Designing a minibinder for a putative pterin-4-alpha-carbinolamine dehydratase

The target is a putative pterin-4-alpha-carbinolamine dehydratase from Cellulophaga.

Target sequence: MEALSILEIERILEQLDGWEYIDGAIETSFQFENFKEAFTIMTRIAFECEAQGHHPDWSNVYNSLHIRLNTHDVEGVTEKDFRLARAIESIVDSE

Starting binder sequence: SLEEVMAEARELLQQLADAVEAGDKEAAQEALREIMRLYVRAKNPGEMEAAIESDEEFNRRFDELTDELEELMGDEPFVFTFSAADFNQ

Predicted structure:
Amino acid sequence: MEALSILEIERILEQLDGWEYIDGAIETSFQFENFKEAFTIMTRIAFECEAQGHHPDWSNVYNSLHIRLNTHDVEGVTEKDFRLARAIESIVDSE
Amino acid sequence: SLEEVMAEARELLQQLADAVEAGDKEAAQEALREIMRLYVRAKNPGEMEAAIESDEEFNRRFDELTDELEELMGDEPFVFTFSAADFNQ
């Protein structure tokens, strides 16, 4: 699997509101009403990462969830990252 | 096994309860981090997710304790960071 070009990434991002390409990764942030909601979503995302066998570099700050996805093996963004990003959006929307 | 994982989760939940009762914010955050770490390292993620969702007593206690912890924390943030090394690969 090869890293997507910046043009390919930007084209896909046009259809994925709230995500940006930054320093070799795609990133987004979610704001939750309270800690319990944020923790629940983080847990569901973690289970989805294990189910897909794709694991992001990830940081969480406060009760805002900041997600940073890339594919470590190619040091760039691949379709695996976008597949996981769409699943994350679905998990967040179900709340 | 799944039973062993859930037993560990319940023990960590008790650690969370003890920390919240003591007003120990750092211990409470560590207990939550350990619960999350237990979940992210699960070898059978679909089964683990279903077990958690079906354990009504665990969820009720978790809700109560996180509500109490949120009051204890006030405006103070929780910070959780995970890298690829934290996941079961």

All structures and binding outcomes here are computational predictions, and none has been measured.

What happens when the starting binder takes L32D, F80Y, F82I and A84I? Its Leu32 and Phe80 both rest on target Phe35 and Phe39, with Phe80 also reaching Met42. The backbones of binder Phe80 and Phe82 pair with target Asn60 and Trp58, while Ala84 only grazes the target. The result is a predicted loss, so the starting sequence remains the working design. No reliable pose emerges. Placing a charged aspartate against two aromatic rings is one plausible cause.

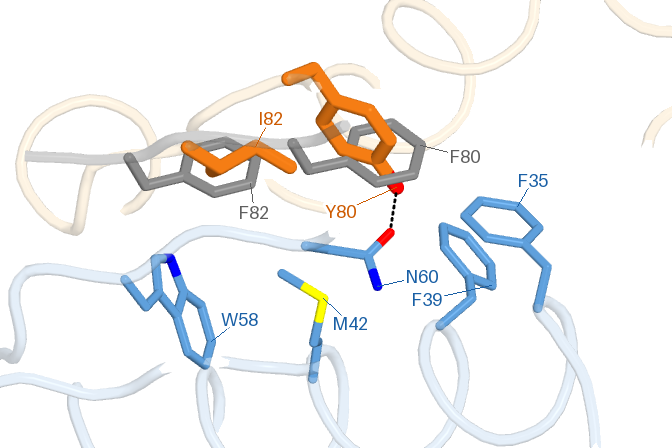
F80Y and F82I near target Phe35, Phe39, Met42, Trp58 and Asn60, with old side chains gray, new ones orange and target residues blue. Each close-up shows one of several predicted models, with close polar atoms joined by dashes; the text follows the consensus of the predictions, so the two can differ.

How does the binder fare with D18E, L32F, F78Y and F87A? Its Asp18 has no lasting target contact, Leu32 and Phe78 share target Phe35, and Phe87 lies against target Ala46, Glu50, His55 and Trp58. This trial gives a predicted loss and is set aside. The binder cannot be placed with confidence, so contacts cannot identify the cause.

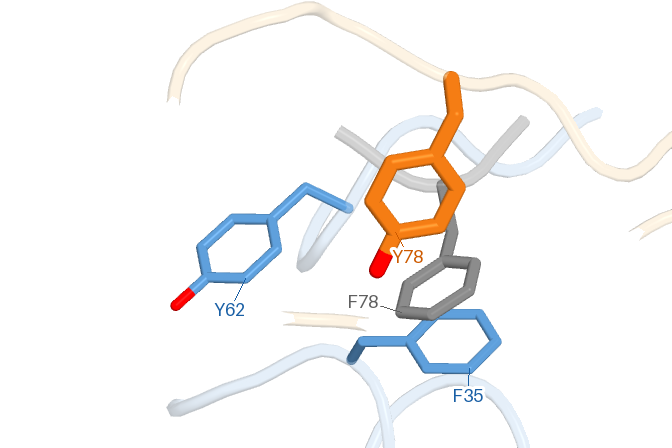
F78Y beside target Phe35 and Tyr62.

What do M48F and I52V do in the third helix? Binder Met48 touches target Phe47, and Ile52 has no regular partner on the target. The prediction is essentially unchanged, and neither mutation is kept. Neither new side chain holds a target contact, which suggests that the methionine's contact matters little here.

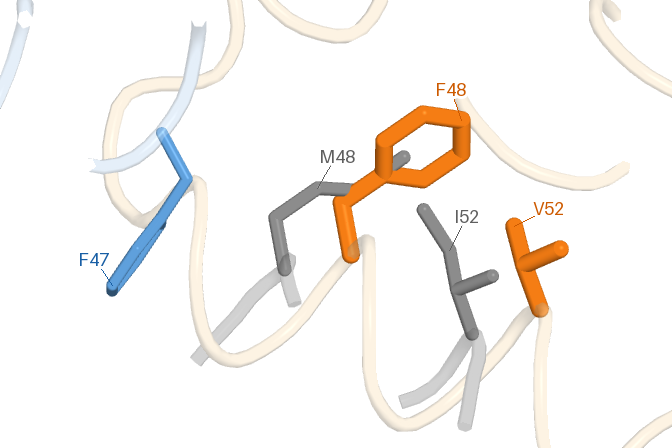
M48F and I52V near target Phe47.

What if M48F is paired with Y39F? Binder Tyr39, in the second helix, sits against target Thr43 and shares target Phe47 with Met48. The pair brings a predicted gain and enters the working design. Binder Phe48 now meets target Phe39 and Thr40, and binder Ile52 and Asn59 reach target Lys36, although the binder's own Phe39 has no steady contact. Since M48F behaves differently beside I52V, its effect may depend on how the helices pack together.

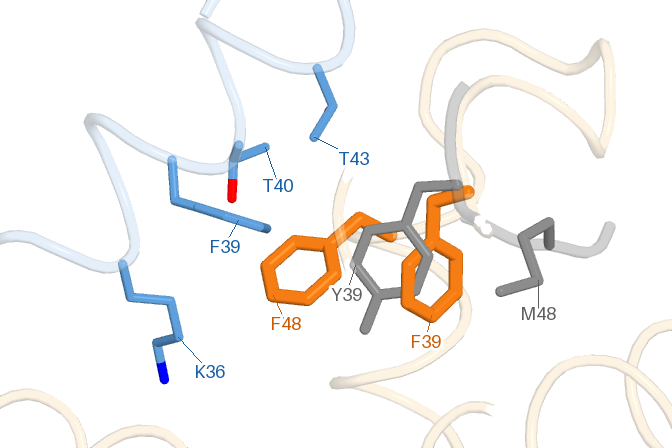
M48F and Y39F with target Lys36, Phe39, Thr40 and Thr43, the old binder overlaid on the new pose.

What follows from N59R, T66S, E70D and F78V? Binder Asn59 hydrogen-bonds to target Lys36, Thr66 and Phe78 touch target Phe35, and Glu70 leans on target Tyr62. A predicted loss follows, and the working design stands. There is no dependable pose to inspect, but shortening three contacting side chains may leave this patch poorly covered.

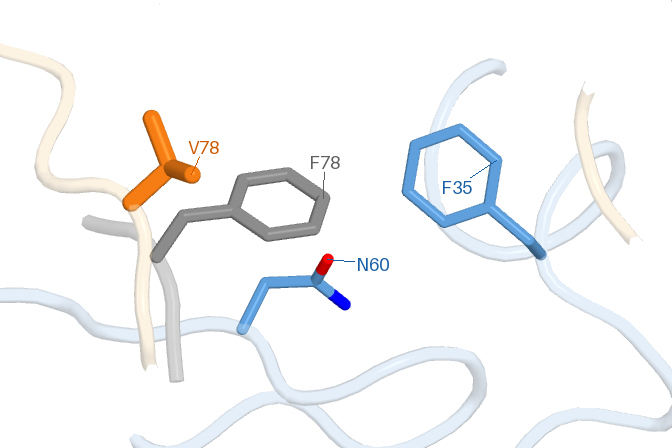
F78V with target Phe35 and Asn60, the variant overlaid on the earlier pose.

How do F48M and F78P work together? Binder Phe48 covers target Phe39 and Thr40, while Phe78, in the loop before the binder's strand, touches target Phe35. They produce a predicted loss and are dropped. Binder Pro78 makes a backbone hydrogen bond with target Tyr62, but Met48 holds no contact, and binder Glu49, Ile52 and Asn59 lose their links to target Thr40 and Lys36. Those losses may outweigh the added backbone pairing.

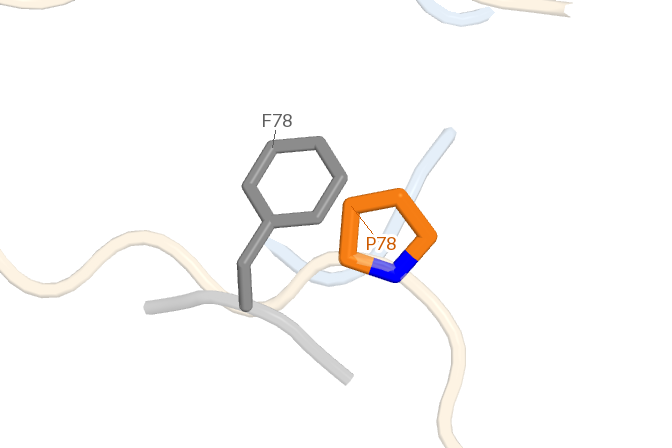
F78P, with the old binder overlaid on the new pose.

What about F78P alongside R41K, E70L and F87I? Binder Arg41 has no stable target contact, while Glu70, Phe78 and Phe87 touch target Tyr62, Phe35 and Glu50, respectively. This is a predicted gain, and all four are carried forward. Binder Leu70 stays on target Tyr62, while Pro78 and Ile87 only brush the surface. Binder Phe80, Phe82 and Ala84 add contacts with target Asn60, Trp58 and His55. Leucine may suit its aromatic surroundings better than glutamate, and the strand may sit better, but no single mutation can be credited.

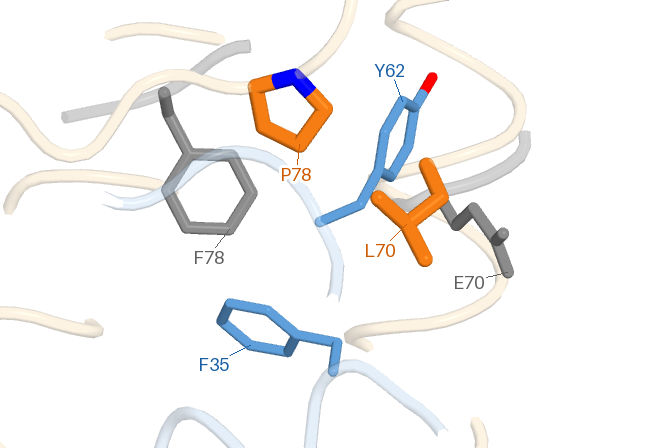
F78P and E70L near target Phe35 and Tyr62, the old binder overlaid on the new pose.

Where do V40Q, G46R and L69F lead? Of the three binder residues, only Val40 consistently touches the target, at Ala46. They lead to a predicted gain and join the working design. The pose shifts, and binder Gln40 keeps target Ala46 while adding packing and a hydrogen bond with Trp58, plus a backbone hydrogen bond to His55. Binder Arg46 forms a salt bridge with target Glu48, and Phe69 reaches target Phe35. Each longer side chain finds a chemically suitable partner, so any of them could contribute.

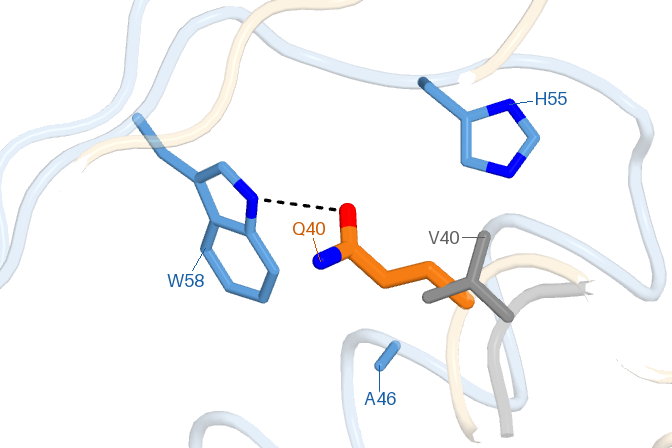
V40Q with target Ala46, His55 and Trp58, the old binder overlaid on the new pose.

What is the effect of L70F and F82T? Binder Leu70 now lies against target Phe35 and Lys36, and Phe82 against target Met42 and Trp58. The predicted loss is large, and both are discarded. Binder Thr82 keeps the backbone pairing and adds a hydrogen bond with target Trp58, but no longer reaches Met42. Binder Phe70 moves to target Tyr62, and Gln40 loses its hydrogen bonds. A small polar side chain probably cannot replace the ring's nonpolar surface, though L70F may share the blame.

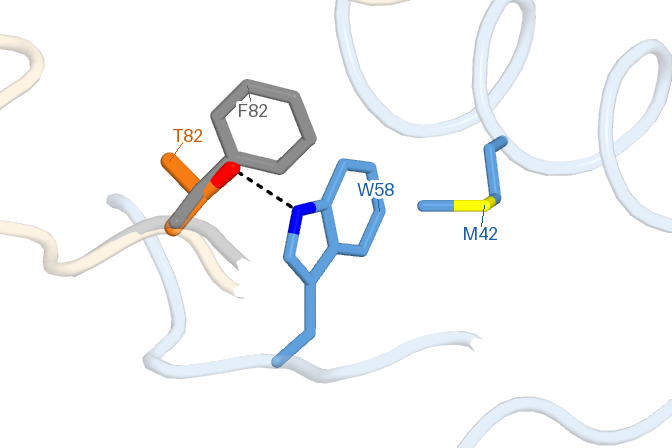
F82T beside target Met42 and Trp58.

How does the interface respond to M36E and F62W? Binder Met36 spans target Phe39, Met42 and Thr43, and binder Phe62 touches that same Phe39. The answer is a predicted loss, leaving the working design as it is. Binder Glu36 hydrogen-bonds to target Thr43 but gives up target Phe39, which Trp62 still touches. Burying a charge in this largely nonpolar patch may cost more than the hydrogen bond returns.

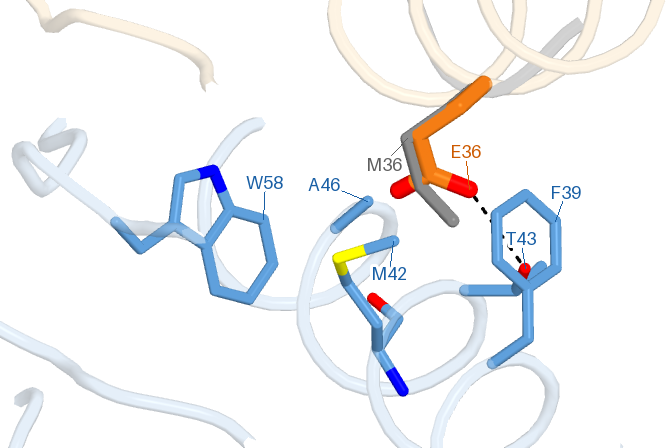
M36E among target Phe39, Met42, Thr43, Ala46 and Trp58.

What if those positions take M36L and F62Y, together with N88H? Binder Met36 and Phe62 meet at target Phe39, and Asn88 hydrogen-bonds to target His55. This trial ends in a predicted loss and is not kept. Binder Leu36 and Tyr62 retain the old partners, while His88 touches target His55 without the hydrogen bond. That missing bond or a subtler mismatch in shape could be responsible.

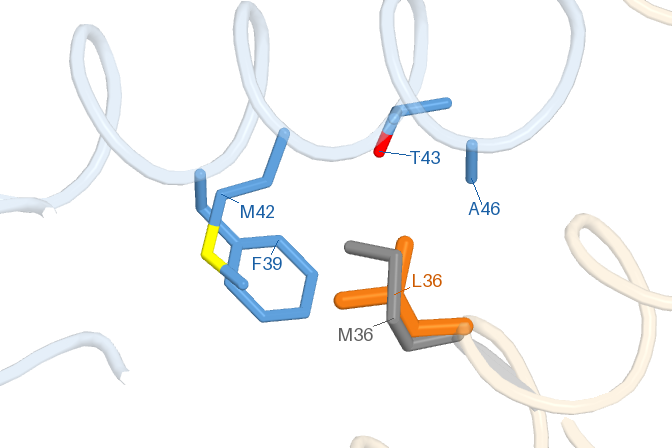
M36L among target Phe39, Met42, Thr43 and Ala46.

What comes of Q40Y, P78H, T81K and F82K? Binder Gln40 bonds to target His55 and Trp58, Pro78 touches target Phe35 and Tyr62, Thr81 meets target Ser59, and Phe82 covers target Met42 and Trp58. A large predicted loss rules the set out. In a shifted pose, binder Tyr40 rests on target Ala46 and Phe47 without hydrogen bonds, His78 and Lys81 hardly reach the target, and Lys82 keeps only its backbone bond. Backbone pairing alone seems unable to make up for the missing side-chain contacts.

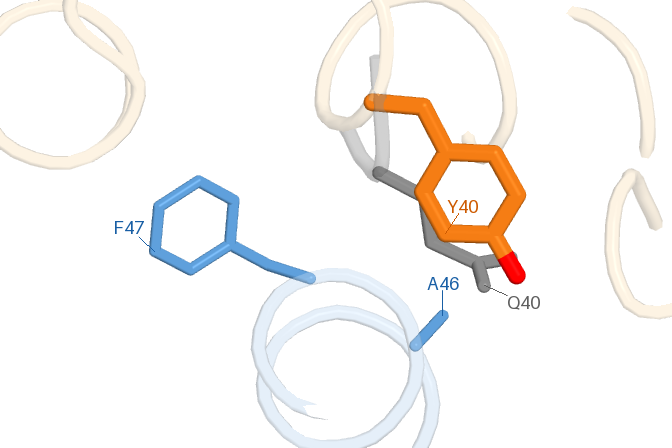
Q40Y near target Ala46 and Phe47, the old binder overlaid on the new pose.

How do F48R, D63T and D67E change the picture? Binder Phe48 now rests on target Phe47, and Asp63 and Asp67 both form salt bridges with target Lys36. They cause a large predicted loss and are left behind. The model finds no trustworthy pose. Removing an acid beside the lysine and putting a charge in place of an aromatic contact are both reasonable suspects.

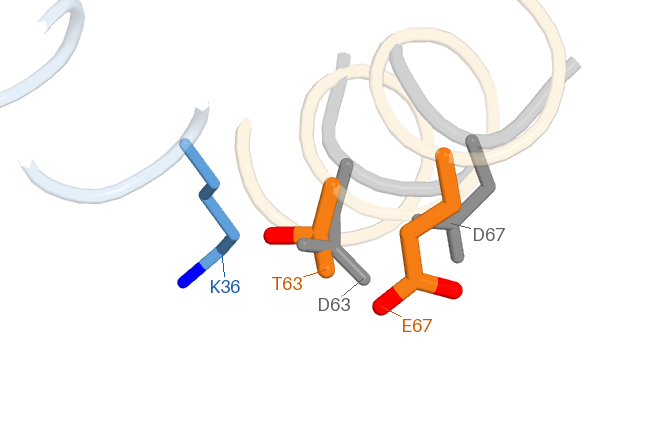
D63T and D67E beside target Lys36.

What happens with A42Q, E49R and F62Y? Binder Ala42 skims target Glu50, Glu49 lies along target Phe47, and Phe62 touches target Phe39. The trial shows a large predicted loss, so none is adopted. Each new residue keeps its predecessor's partner, so the local contacts do not explain the result. Elsewhere, binder Arg46 loses its salt bridge to target Glu48, and Thr66 and Leu70 lose some packing, suggesting an indirect effect.

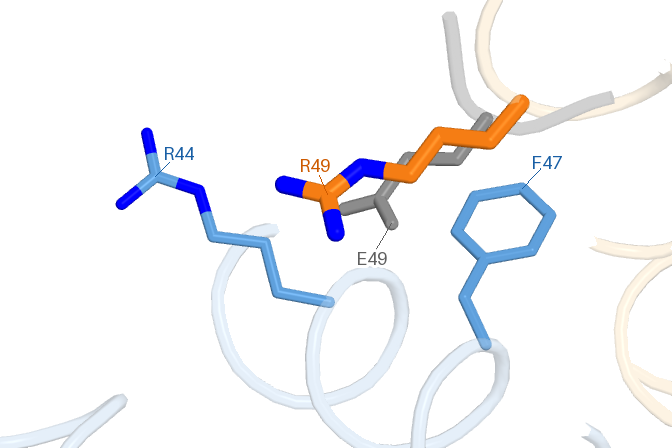
E49R near target Arg44 and Phe47.

What do L16Y and I52L bring? Binder Leu16, in the first helix, has no persistent target contact, and Ile52 only just reaches target Phe47. They bring a predicted gain and become part of the working design. Binder Leu52 settles against target Phe47, while Tyr16 still has no steady partner. Leucine branches farther from the backbone than isoleucine and may fit the ring better, though an indirect contribution from L16Y remains possible.

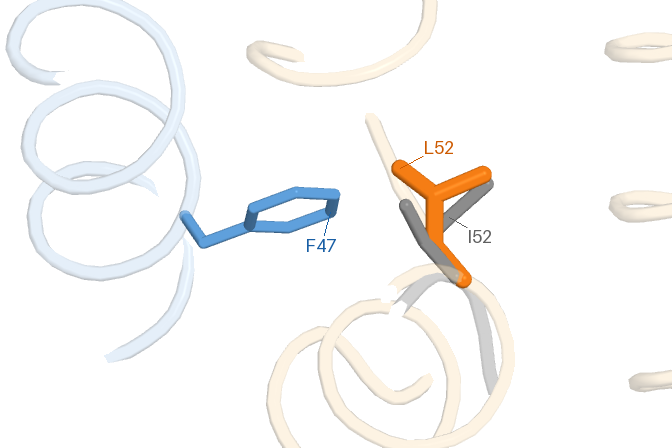
I52L beside target Phe47.

Do A9L, E11R and I35M make a difference? None of the original binder residues, Ala9, Glu11 or Ile35, holds a contact with the target. The outcome is a predicted gain, and all three are kept. Their replacements make no steady contact either, but binder Asp63 and Asn88 pick up hydrogen bonds to target Lys36 and His55. Altered packing within the binder might be the reason, as no direct contact accounts for it.

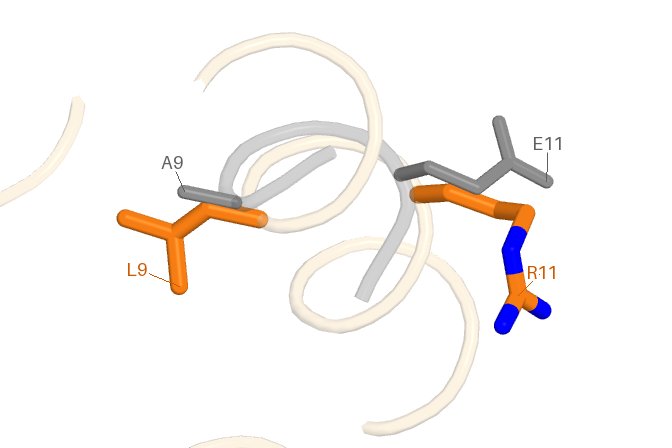
A9L and E11R on the binder.

How does the design fare with F48Y and L70E? Binder Phe48 sits on target Phe47, and Leu70 on target Phe35. It suffers a predicted loss, and the working design stays. Binder Tyr48 makes only glancing contact. Binder Glu70 still touches target Phe35 and bonds to its backbone, but the hydrogen bonds just gained by Asp63 and Asn88 disappear. Both mutations add polarity beside aromatic rings, which may be a poor trade.

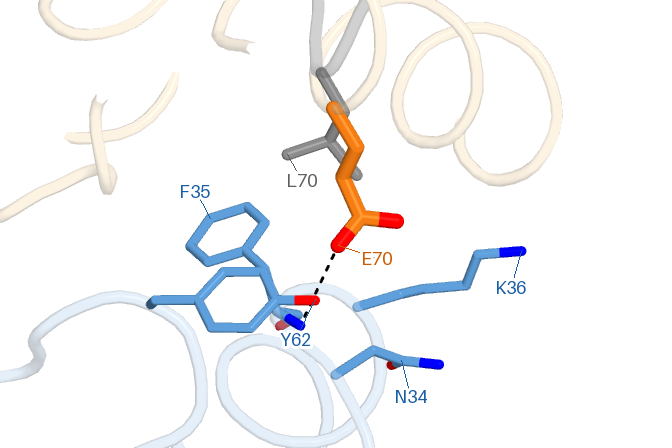
L70E among target Asn34, Phe35, Lys36 and Tyr62.

What results from P45Y, F80T and F82M? Binder Pro45 nestles against target Phe47, Glu50 and Ala51, Phe80 touches target Phe35, and Phe82 covers target Met42 and Trp58. A large predicted loss results, and the mutations are rejected. No convincing pose is found. Stripping both rings from the strand may weaken its packing, and tyrosine may not fit where the compact proline does.

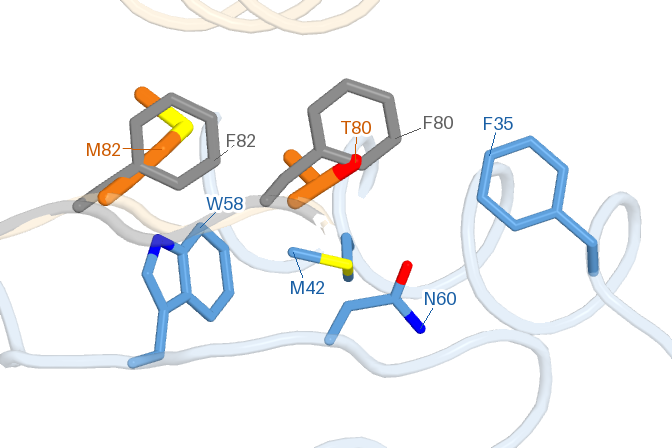
F82M and F80T near target Phe35, Met42, Trp58 and Asn60.

The best design overall carries A9L, E11R, L16Y, I35M, Y39F, V40Q, R41K, G46R, M48F, I52L, L69F, E70L, F78P and F87I. It shows a large predicted gain over the start, with a confidently modelled interface.

Final binder sequence: SLEEVMAELRRLLQQYADAVEAGDKEAAQEALREMMRLFQKAKNPREFEAALESDEEFNRRFDELTDEFLELMGDEPPVFTFSAADINQ

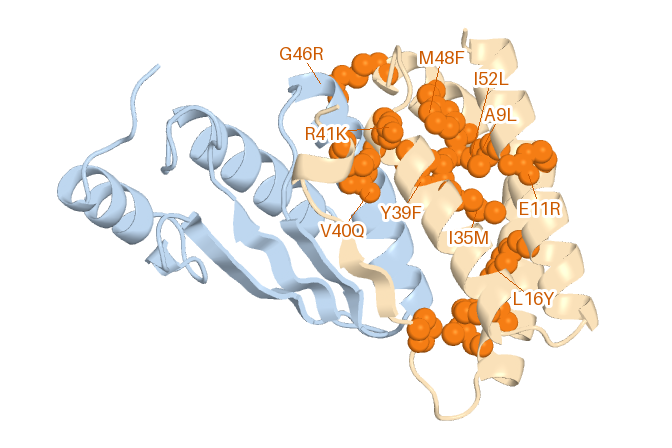
The final complex, with the target pale blue, the binder pale orange and side chains that differ from the start as orange spheres.

The predictions favor a binder that covers this target's aromatic residues with mostly nonpolar side chains. Binder Leu32, Met36, Phe62, Phe69 and Leu70 cover the patch around target Phe35 and Phe39, while binder Phe39, Pro45, Phe48 and Leu52 surround target Phe47. Binder Pro78, Phe80 and Phe82 pair their backbones with target Tyr62, Asn60 and Trp58 and add packing of their own. Polar residues are favored where they have a specific partner: binder Gln40 with target His55 and Trp58, Arg46 with target Glu48, and Asp63 and Asp67 with target Lys36.

The predictions disfavor designs with a charge at binder position 32, 36, 48 or 70, or with a replacement for binder Met36, Phe62, Phe80 or Phe82, although each of these changes is tested only alongside others. They also suggest keeping nonpolar packing intact when adding a hydrogen bond, rather than trading one for the other.